Interviewer: The target is a SnoaL-like domain-containing protein: MSAIDVALRFVDRINARDVDGMVALMSERHRFVDSGGEEHVGRERMRQGWEQYFRMVPDYRVEVDESFAAGSIVVLLGTARGTYSRDGTLRPEDAWSTPAAWRAAISGGCVEEWRVYADNEPIRQRMADGPP

The starting nanobody, numbered sequentially along its chain, is: QVQLQESGGGLVQAGGSLRLSCAASGRTFLLFGMGWFRQAPGKEREFVAAIRVPMGLTYDADSVKGRFAISRDNAKNTVYLQMNSLKPEDTAVYYCAAQATAGRLGREEAYDYWGQGTQVTVSS

Folding the sequences together gives this model.
Amino acid sequence: MSAIDVALRFVDRINARDVDGMVALMSERHRFVDSGGEEHVGRERMRQGWEQYFRMVPDYRVEVDESFAAGSIVVLLGTARGTYSRDGTLRPEDAWSTPAAWRAAISGGCVEEWRVYADNEPIRQRMADGPP
Amino acid sequence: QVQLQESGGGLVQAGGSLRLSCAASGRTFLLFGMGWFRQAPGKEREFVAAIRVPMGLTYDADSVKGRFAISRDNAKNTVYLQMNSLKPEDTAVYYCAAQATAGRLGREEAYDYWGQGTQVTVSS
């Protein structure tokens, strides 16, 4: 499989909310770098993190518009969207959509690093304008 | 707009334990992180522990690693700091803080909302 194919398969598992499938594509020392720049290492740490994420954003979706590769590095450009769950309920006012990019480092057919870049301005605007 | 209220501070003997709570109210579903900082008399405020929201991944300062544990109850929008094996050097005012914008969890400047603080005093 090409590096792009591996990265897109990982996106497919995200969009299926298939944590076991995602973990199966991770290297043992898999590194996740979130949009705030924090690094998290380890397959099991990330299993727990993604399980929690999908409980809070059960309709999370990555929409890829463009993909590029340079050797084992893949860059995906697109949109991230979801709805924050409150008490198990999804409300239209809690939905969000933002431009995003992902940098994947591929090694041995696995995702060695998944790094997220996202535009947080739409979320910041809701914090500024919304009532409690 | 998020309001933070700490509780659970007090006087404890060295070797003892305390659990701090920080209740968040307001638009808490938009938070990217919550954490604890502390300030001892005459010292700079320093990072203790934080949790990323919603993933729940934690980050601890080296000085408290293995002794303190941060956790979050999403349903109650409450963050806890379990402090075990307390030492006199843990004596400080402990502040709860929250991030509205995604940023580094260990950086004071990345936090937008702050509680009033709760005193923890560890006697020998």

Designer: Every structure and binding outcome here is predicted, and none is measured.

Interviewer: What does P54Y do in CDR2?

Designer: It is predicted to improve binding. Like proline, tyrosine makes a backbone hydrogen bond to target Q52 and rests against Y53 and M56, but it also reaches Y84. The larger ring probably fills this aromatic patch better. This design becomes the reference for the next step.

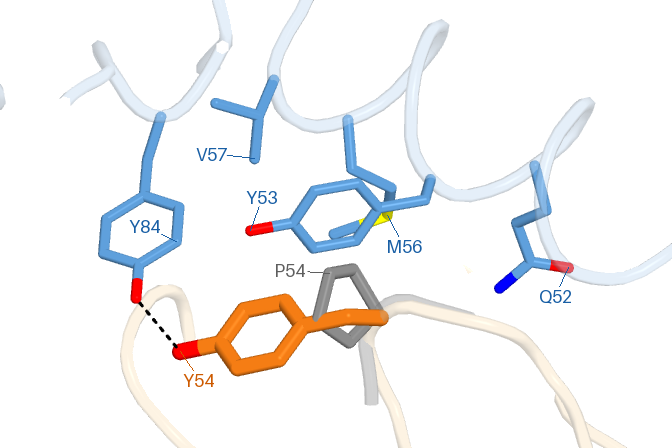
P54Y beside target Q52, Y53, M56 and Y84, with the old side chain gray, the new one orange and target residues blue. Dashes in these pictures mark polar contacts in a single prediction; the text goes by what most predictions agree on, which may be fewer bonds.

Interviewer: And Y59D/G103P, in CDR2 and CDR3?

Designer: The pair is predicted to impair binding severely, leaving no reliable pose. Y59 lay against target E38 and H40, hydrogen-bonding to the latter, while G103 grazed G36. Aspartate could repel E38, or proline could distort the loop.

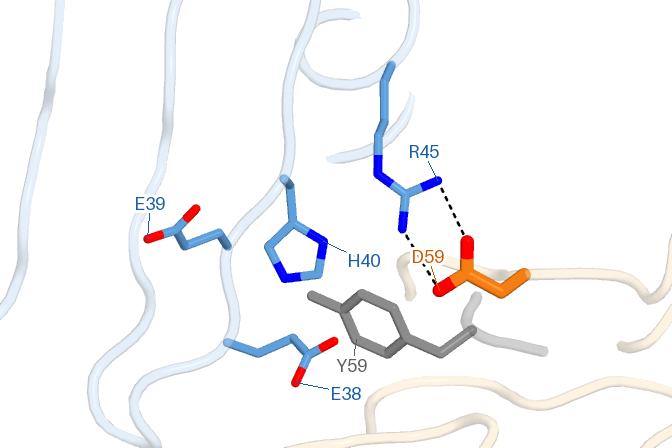
Y59D with target E38, E39, H40 and R45.

Interviewer: What about L57V/Y59F, both in CDR2?

Designer: That is predicted to be very harmful. L57 spanned target H40, R45, M46 and G49, whereas the shorter valine reaches only H40. F59 keeps none of tyrosine's steady contacts. Either loss could matter, and the reference stays.

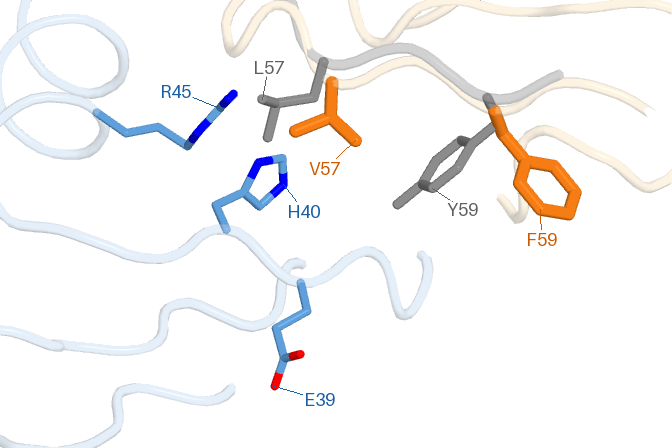
L57V/Y59F near target E39, H40 and R45, with the old binder overlaid on the new pose.

Interviewer: How does R27K/R104L fare?

Designer: It is predicted to improve binding and becomes the reference. In CDR1, lysine still hydrogen-bonds to the backbone of the target's C-terminal stretch and now lies along P131 and P132. In CDR3, leucine gives up arginine's salt bridge to target E38, but nestles against G37 and E38 and gains a backbone hydrogen bond with G36. This step cannot divide the credit.

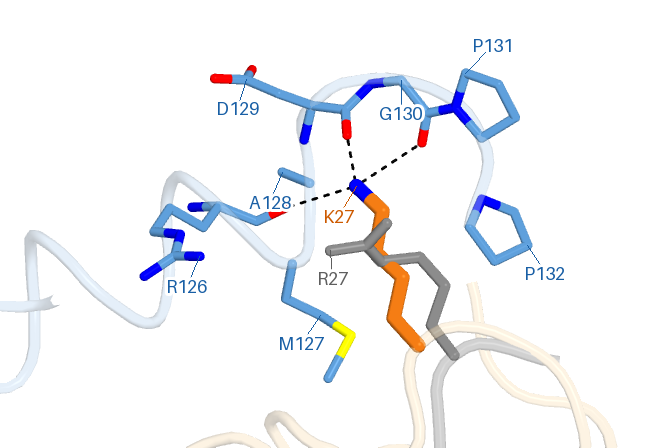
R27K with target residues R126 through P132.

Interviewer: What happens with Y59F alone?

Designer: It is predicted to be harmless, with no real gain, so tyrosine stays. Contact with target E38 thins, but the hydroxyl seems dispensable. That points to L57V as the likelier problem earlier, although the reference has since changed.

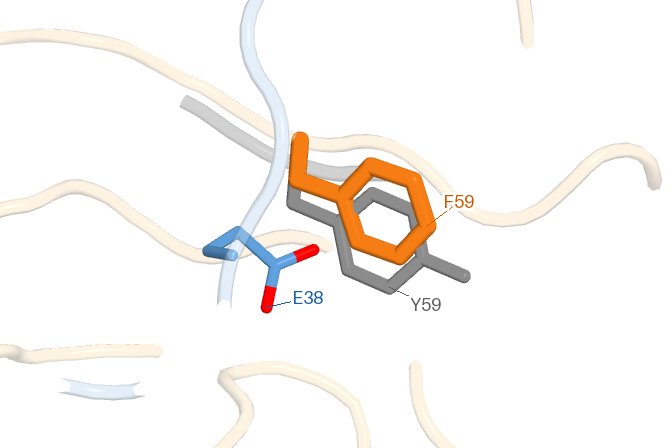
Y59F beside target E38.

Interviewer: And the same substitution at 54, Y54F?

Designer: Here it is predicted to impair binding. Phenylalanine keeps the contacts with target Q52, Y53, M56 and Y84 but misses V57, which tyrosine touches in this reference. Binder Q1 and V2 also leave target M127. The hydroxyl may add useful reach, though no hydrogen bond to it appears.

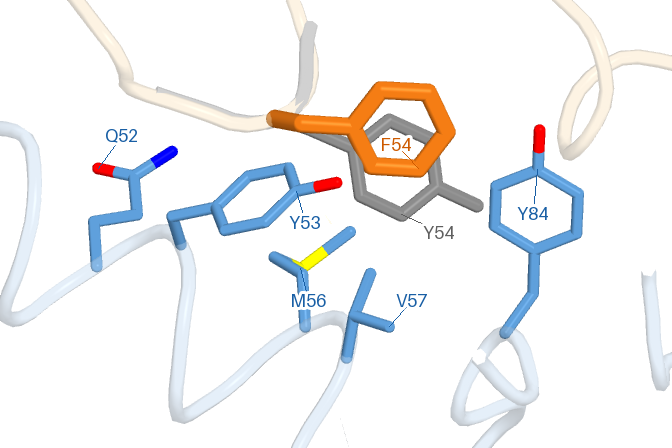
Y54F among target Q52, Y53, M56, V57 and Y84.

Interviewer: What comes of R52L/G103Y?

Designer: They are predicted to be highly harmful, and no dependable pose emerges. Leucine cannot replace the salt bridge from binder R52 to target D34. Tyrosine also adds bulk where glycine just skimmed target G36, so either could be responsible.

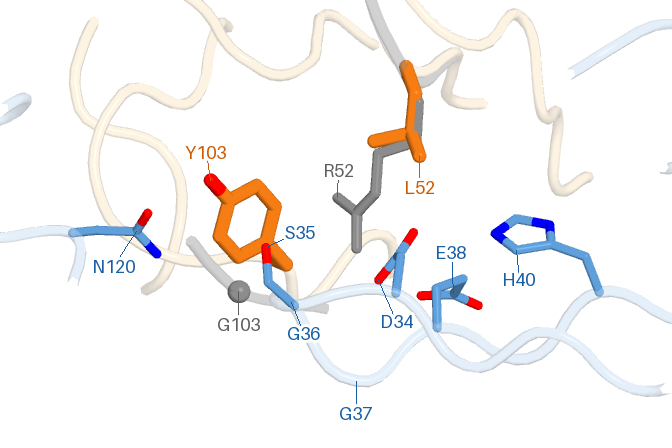
R52L/G103Y overlaid on the earlier design's pose, near target D34, G36, E38 and N120.

Interviewer: How about K27R/Y54F?

Designer: This combination is predicted to impair binding. Arginine bonds to the backbone of target M127 and G130 but lacks lysine's contacts with P131 and P132, and F54 again misses target V57. Since Y54F was unfavorable alone, this says little about arginine.

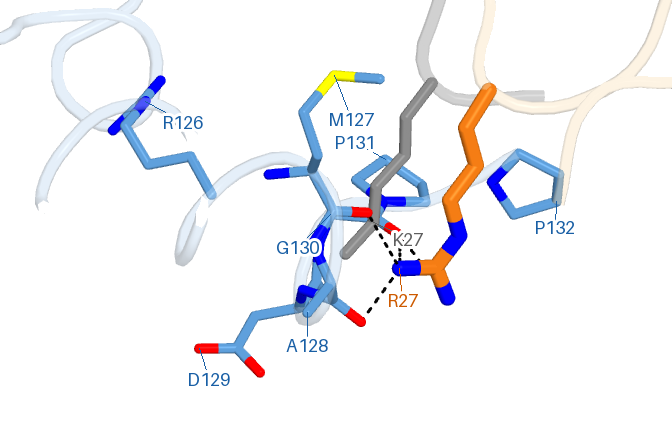
K27R with target residues R126 through P132.

Interviewer: What does L30Y/Y54L do?

Designer: It is predicted to leave binding about the same, so the reference stands. In CDR1, Y30 keeps leucine's contacts with target Y84, R126 and M127, adding hydrogen bonds to D94 and the E93 backbone. L54 loses target V57 but holds the rest of its patch. A gain may offset a loss, though neither substitution is isolated.

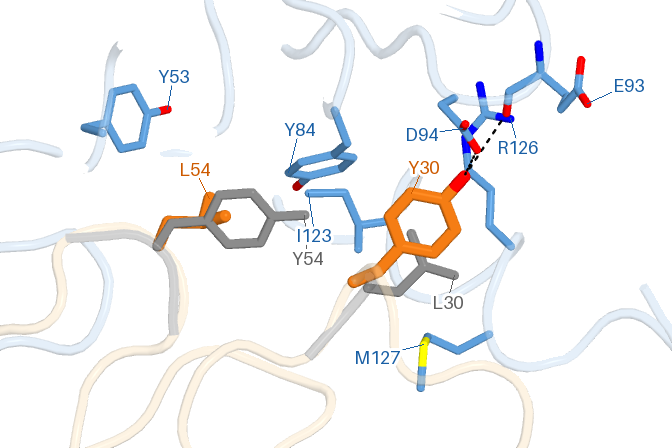
L30Y/Y54L with target Y53, Y84, E93, D94, R126 and M127.

Interviewer: And G26Y in CDR1?

Designer: It is predicted to be harmful. Glycine had no stable contact, while tyrosine bonds to the backbone of target M127 and touches P132. However, binder K27 loses its bond to target R126, and binder Q1 and V2 leave M127. The loop may need glycine's flexibility more than the added contacts.

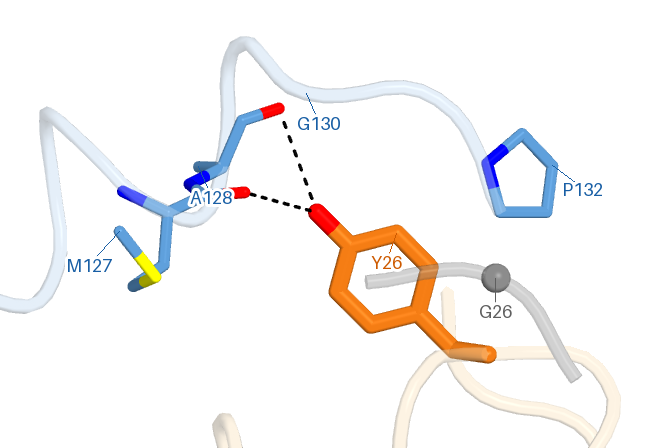
G26Y near target M127, A128, G130 and P132.

Interviewer: What about R52Y by itself?

Designer: It is predicted to impair binding drastically, with no trustworthy pose. Tyrosine lacks the positive charge that paired with target D34. Because this substitution stands alone, it suggests that the arginine anchors the interface.

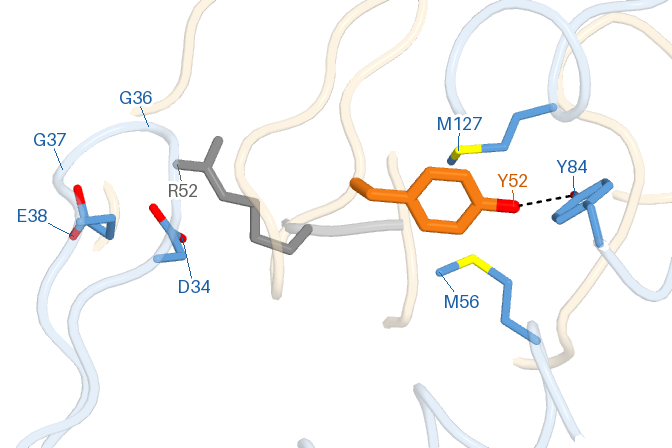
R52Y with target D34, G36, G37 and E38.

Interviewer: And R52Q/V53T?

Designer: That too is predicted to be very harmful, and the pose is uncertain. Glutamine is polar but cannot form the salt bridge to target D34, which could explain the result. Binder V53 made a backbone hydrogen bond to target Q52, and threonine's own effect is unknown.

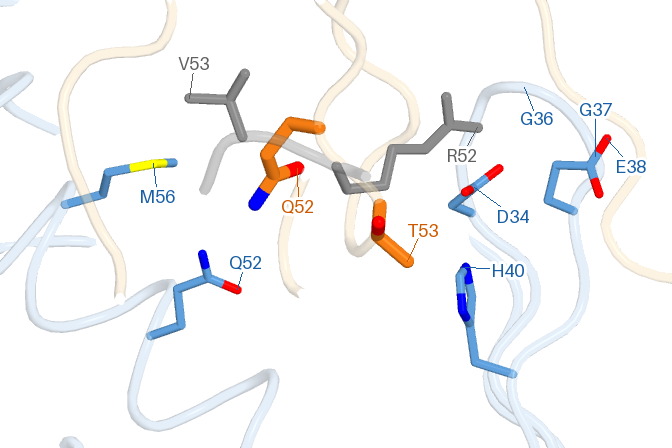
R52Q/V53T near target D34, E38, H40 and Q52.

Interviewer: Where does V53Y/L105K lead?

Designer: It is predicted to impair binding badly, again without a credible pose. V53 and CDR3's L105 made backbone hydrogen bonds to target Q52 and E38, respectively. A bulky ring might disturb CDR2, or lysine might unsettle CDR3.

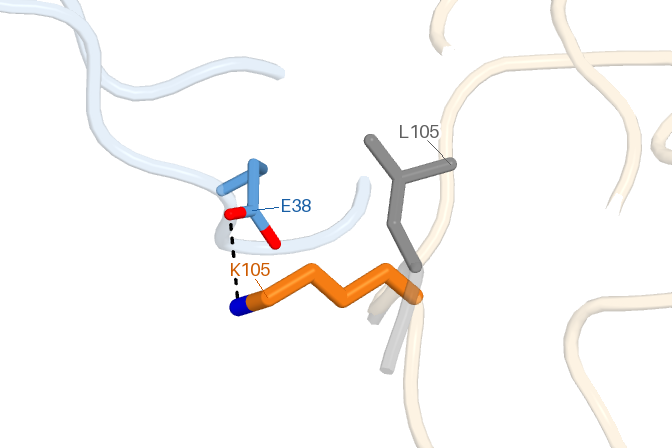
L105K beside target E38.

Interviewer: What is the effect of F29V in CDR1?

Designer: It is predicted to be harmful. Phenylalanine lay against target Y84 and R86, and valine keeps only R86. It is probably too short to cover the Y84 ring.

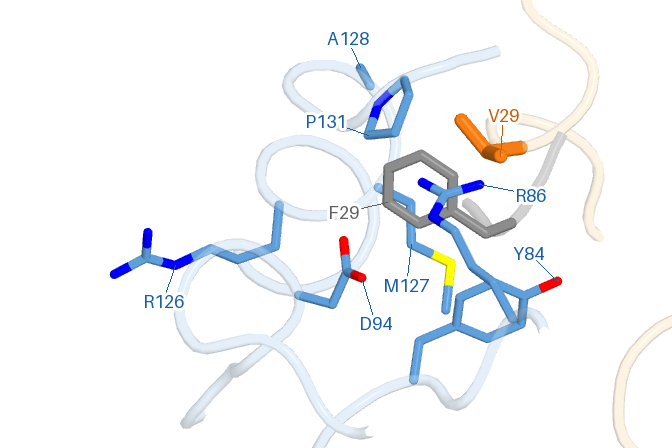
F29V with target Y84, R86, D94 and M127.

Interviewer: And F29L/Y59M?

Designer: Together they are predicted to improve binding, and both enter the reference. L29 keeps target Y84 and R86 and adds D94 and M127, while M59 touches E38 as tyrosine did. Leucine may combine sufficient reach with a more adaptable shape, but methionine could contribute too. Binder Q1 and V2 leave M127 here as well, so those contacts seem expendable.

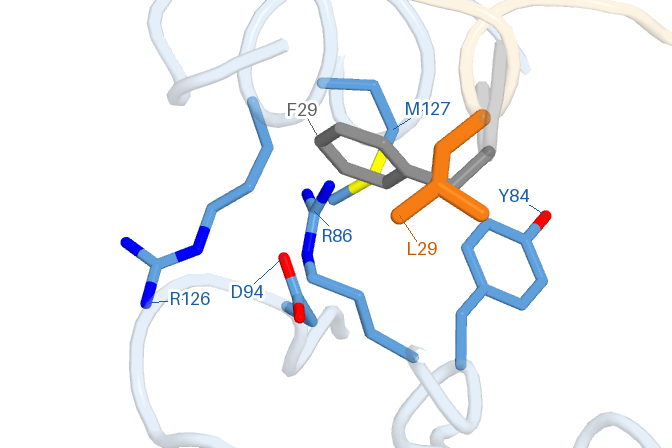
F29L with target Y84, R86, D94, R126 and M127.

Interviewer: How does G56L/L105K turn out?

Designer: It is predicted to impair binding. In CDR2, L56 presses against target Q52, which glycine only brushed. K105 keeps leucine's contacts with target E38 and adds a salt bridge. These apparent gains don't explain the outcome, though binder L29 loses target M127 and replacing glycine may strain the loop.

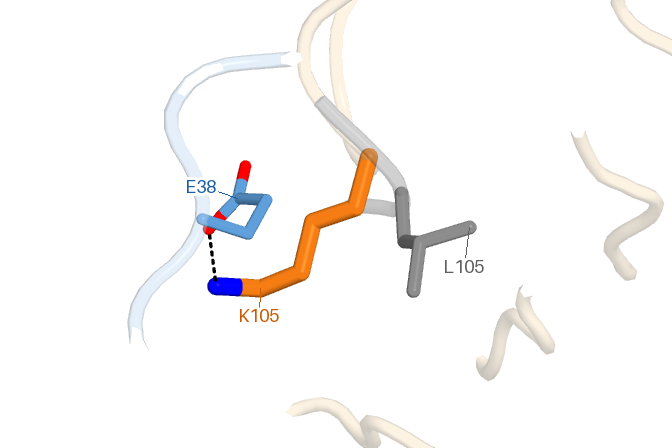
L105K beside target E38.

Interviewer: What about L57H/L104E?

Designer: The pair is predicted to be severely harmful, and the pose moves. Histidine keeps target H40 and hydrogen-bonds to E38, but abandons R45, M46 and G49. E104 only grazes target G36 and E38, where leucine sat against G37 and E38. Lost nonpolar contact and repulsion between glutamates are both plausible causes.

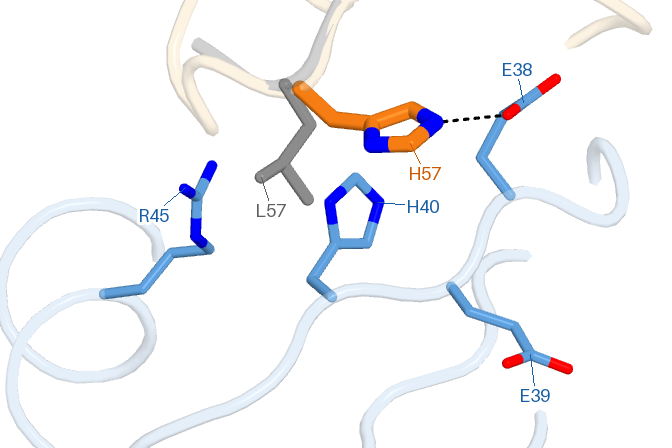
L57H near target E38, E39, H40 and R45, with the old binder overlaid on the new pose.

Interviewer: And Y54R?

Designer: It is predicted to be harmful. Arginine touches the same target residues as tyrosine, Q52, Y53, M56 and Y84, but a charged group may suit this largely nonpolar patch poorly. Elsewhere, binder L30 loses target R124, and binder L57 loses G49.

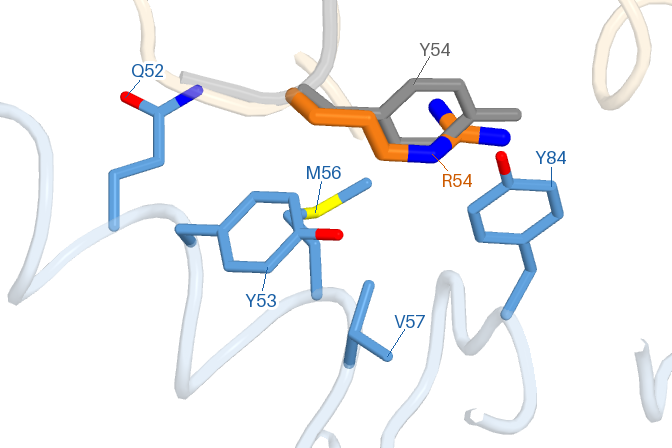
Y54R among target Q52, Y53, M56, V57 and Y84.

Interviewer: Which design is best overall?

Designer: The one carrying R27K/F29L/P54Y/Y59M/R104L, which has a confidently modelled interface and is predicted to bind far better than the start: QVQLQESGGGLVQAGGSLRLSCAASGKTLLLFGMGWFRQAPGKEREFVAAIRVYMGLTMDADSVKGRFAISRDNAKNTVYLQMNSLKPEDTAVYYCAAQATAGLLGREEAYDYWGQGTQVTVSS

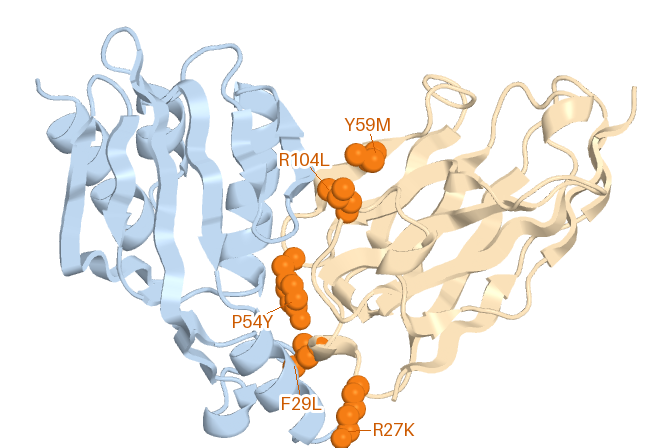
The final complex, with the target pale blue, the binder pale orange and side chains that differ from the start as orange spheres.

Interviewer: What does this target want from a binder?

Designer: The predictions favor a CDR2 with arginine at 52, paired with target D34 and surrounded by mostly nonpolar contacts. Tyrosine at 54 covers target Y53, M56 and Y84, and does better than proline, phenylalanine or arginine. Binder M55, never varied, sits against target F32, G49, W50 and Y53, while L57 spans H40 and the helix bearing R45, M46 and G49. Position 59 accepts tyrosine, phenylalanine or methionine.

In CDR1, they favor lysine at 27 against the target's C-terminal backbone and leucine at 29 against Y84 and R86. In CDR3, they favor leucines at 104 and 105 along target G37 and E38. The choices at 27, 29 and 104 arrived in pairs, so their individual value is less certain.

Avoid replacing R52, shrinking 29 to valine or putting tyrosine at 26. Evidence from paired substitutions also cautions against valine or histidine at 57, acidic residues near target E38, and replacing the glycines at 56 and 103. An extra hydrogen bond or salt bridge does not by itself ensure better predicted binding.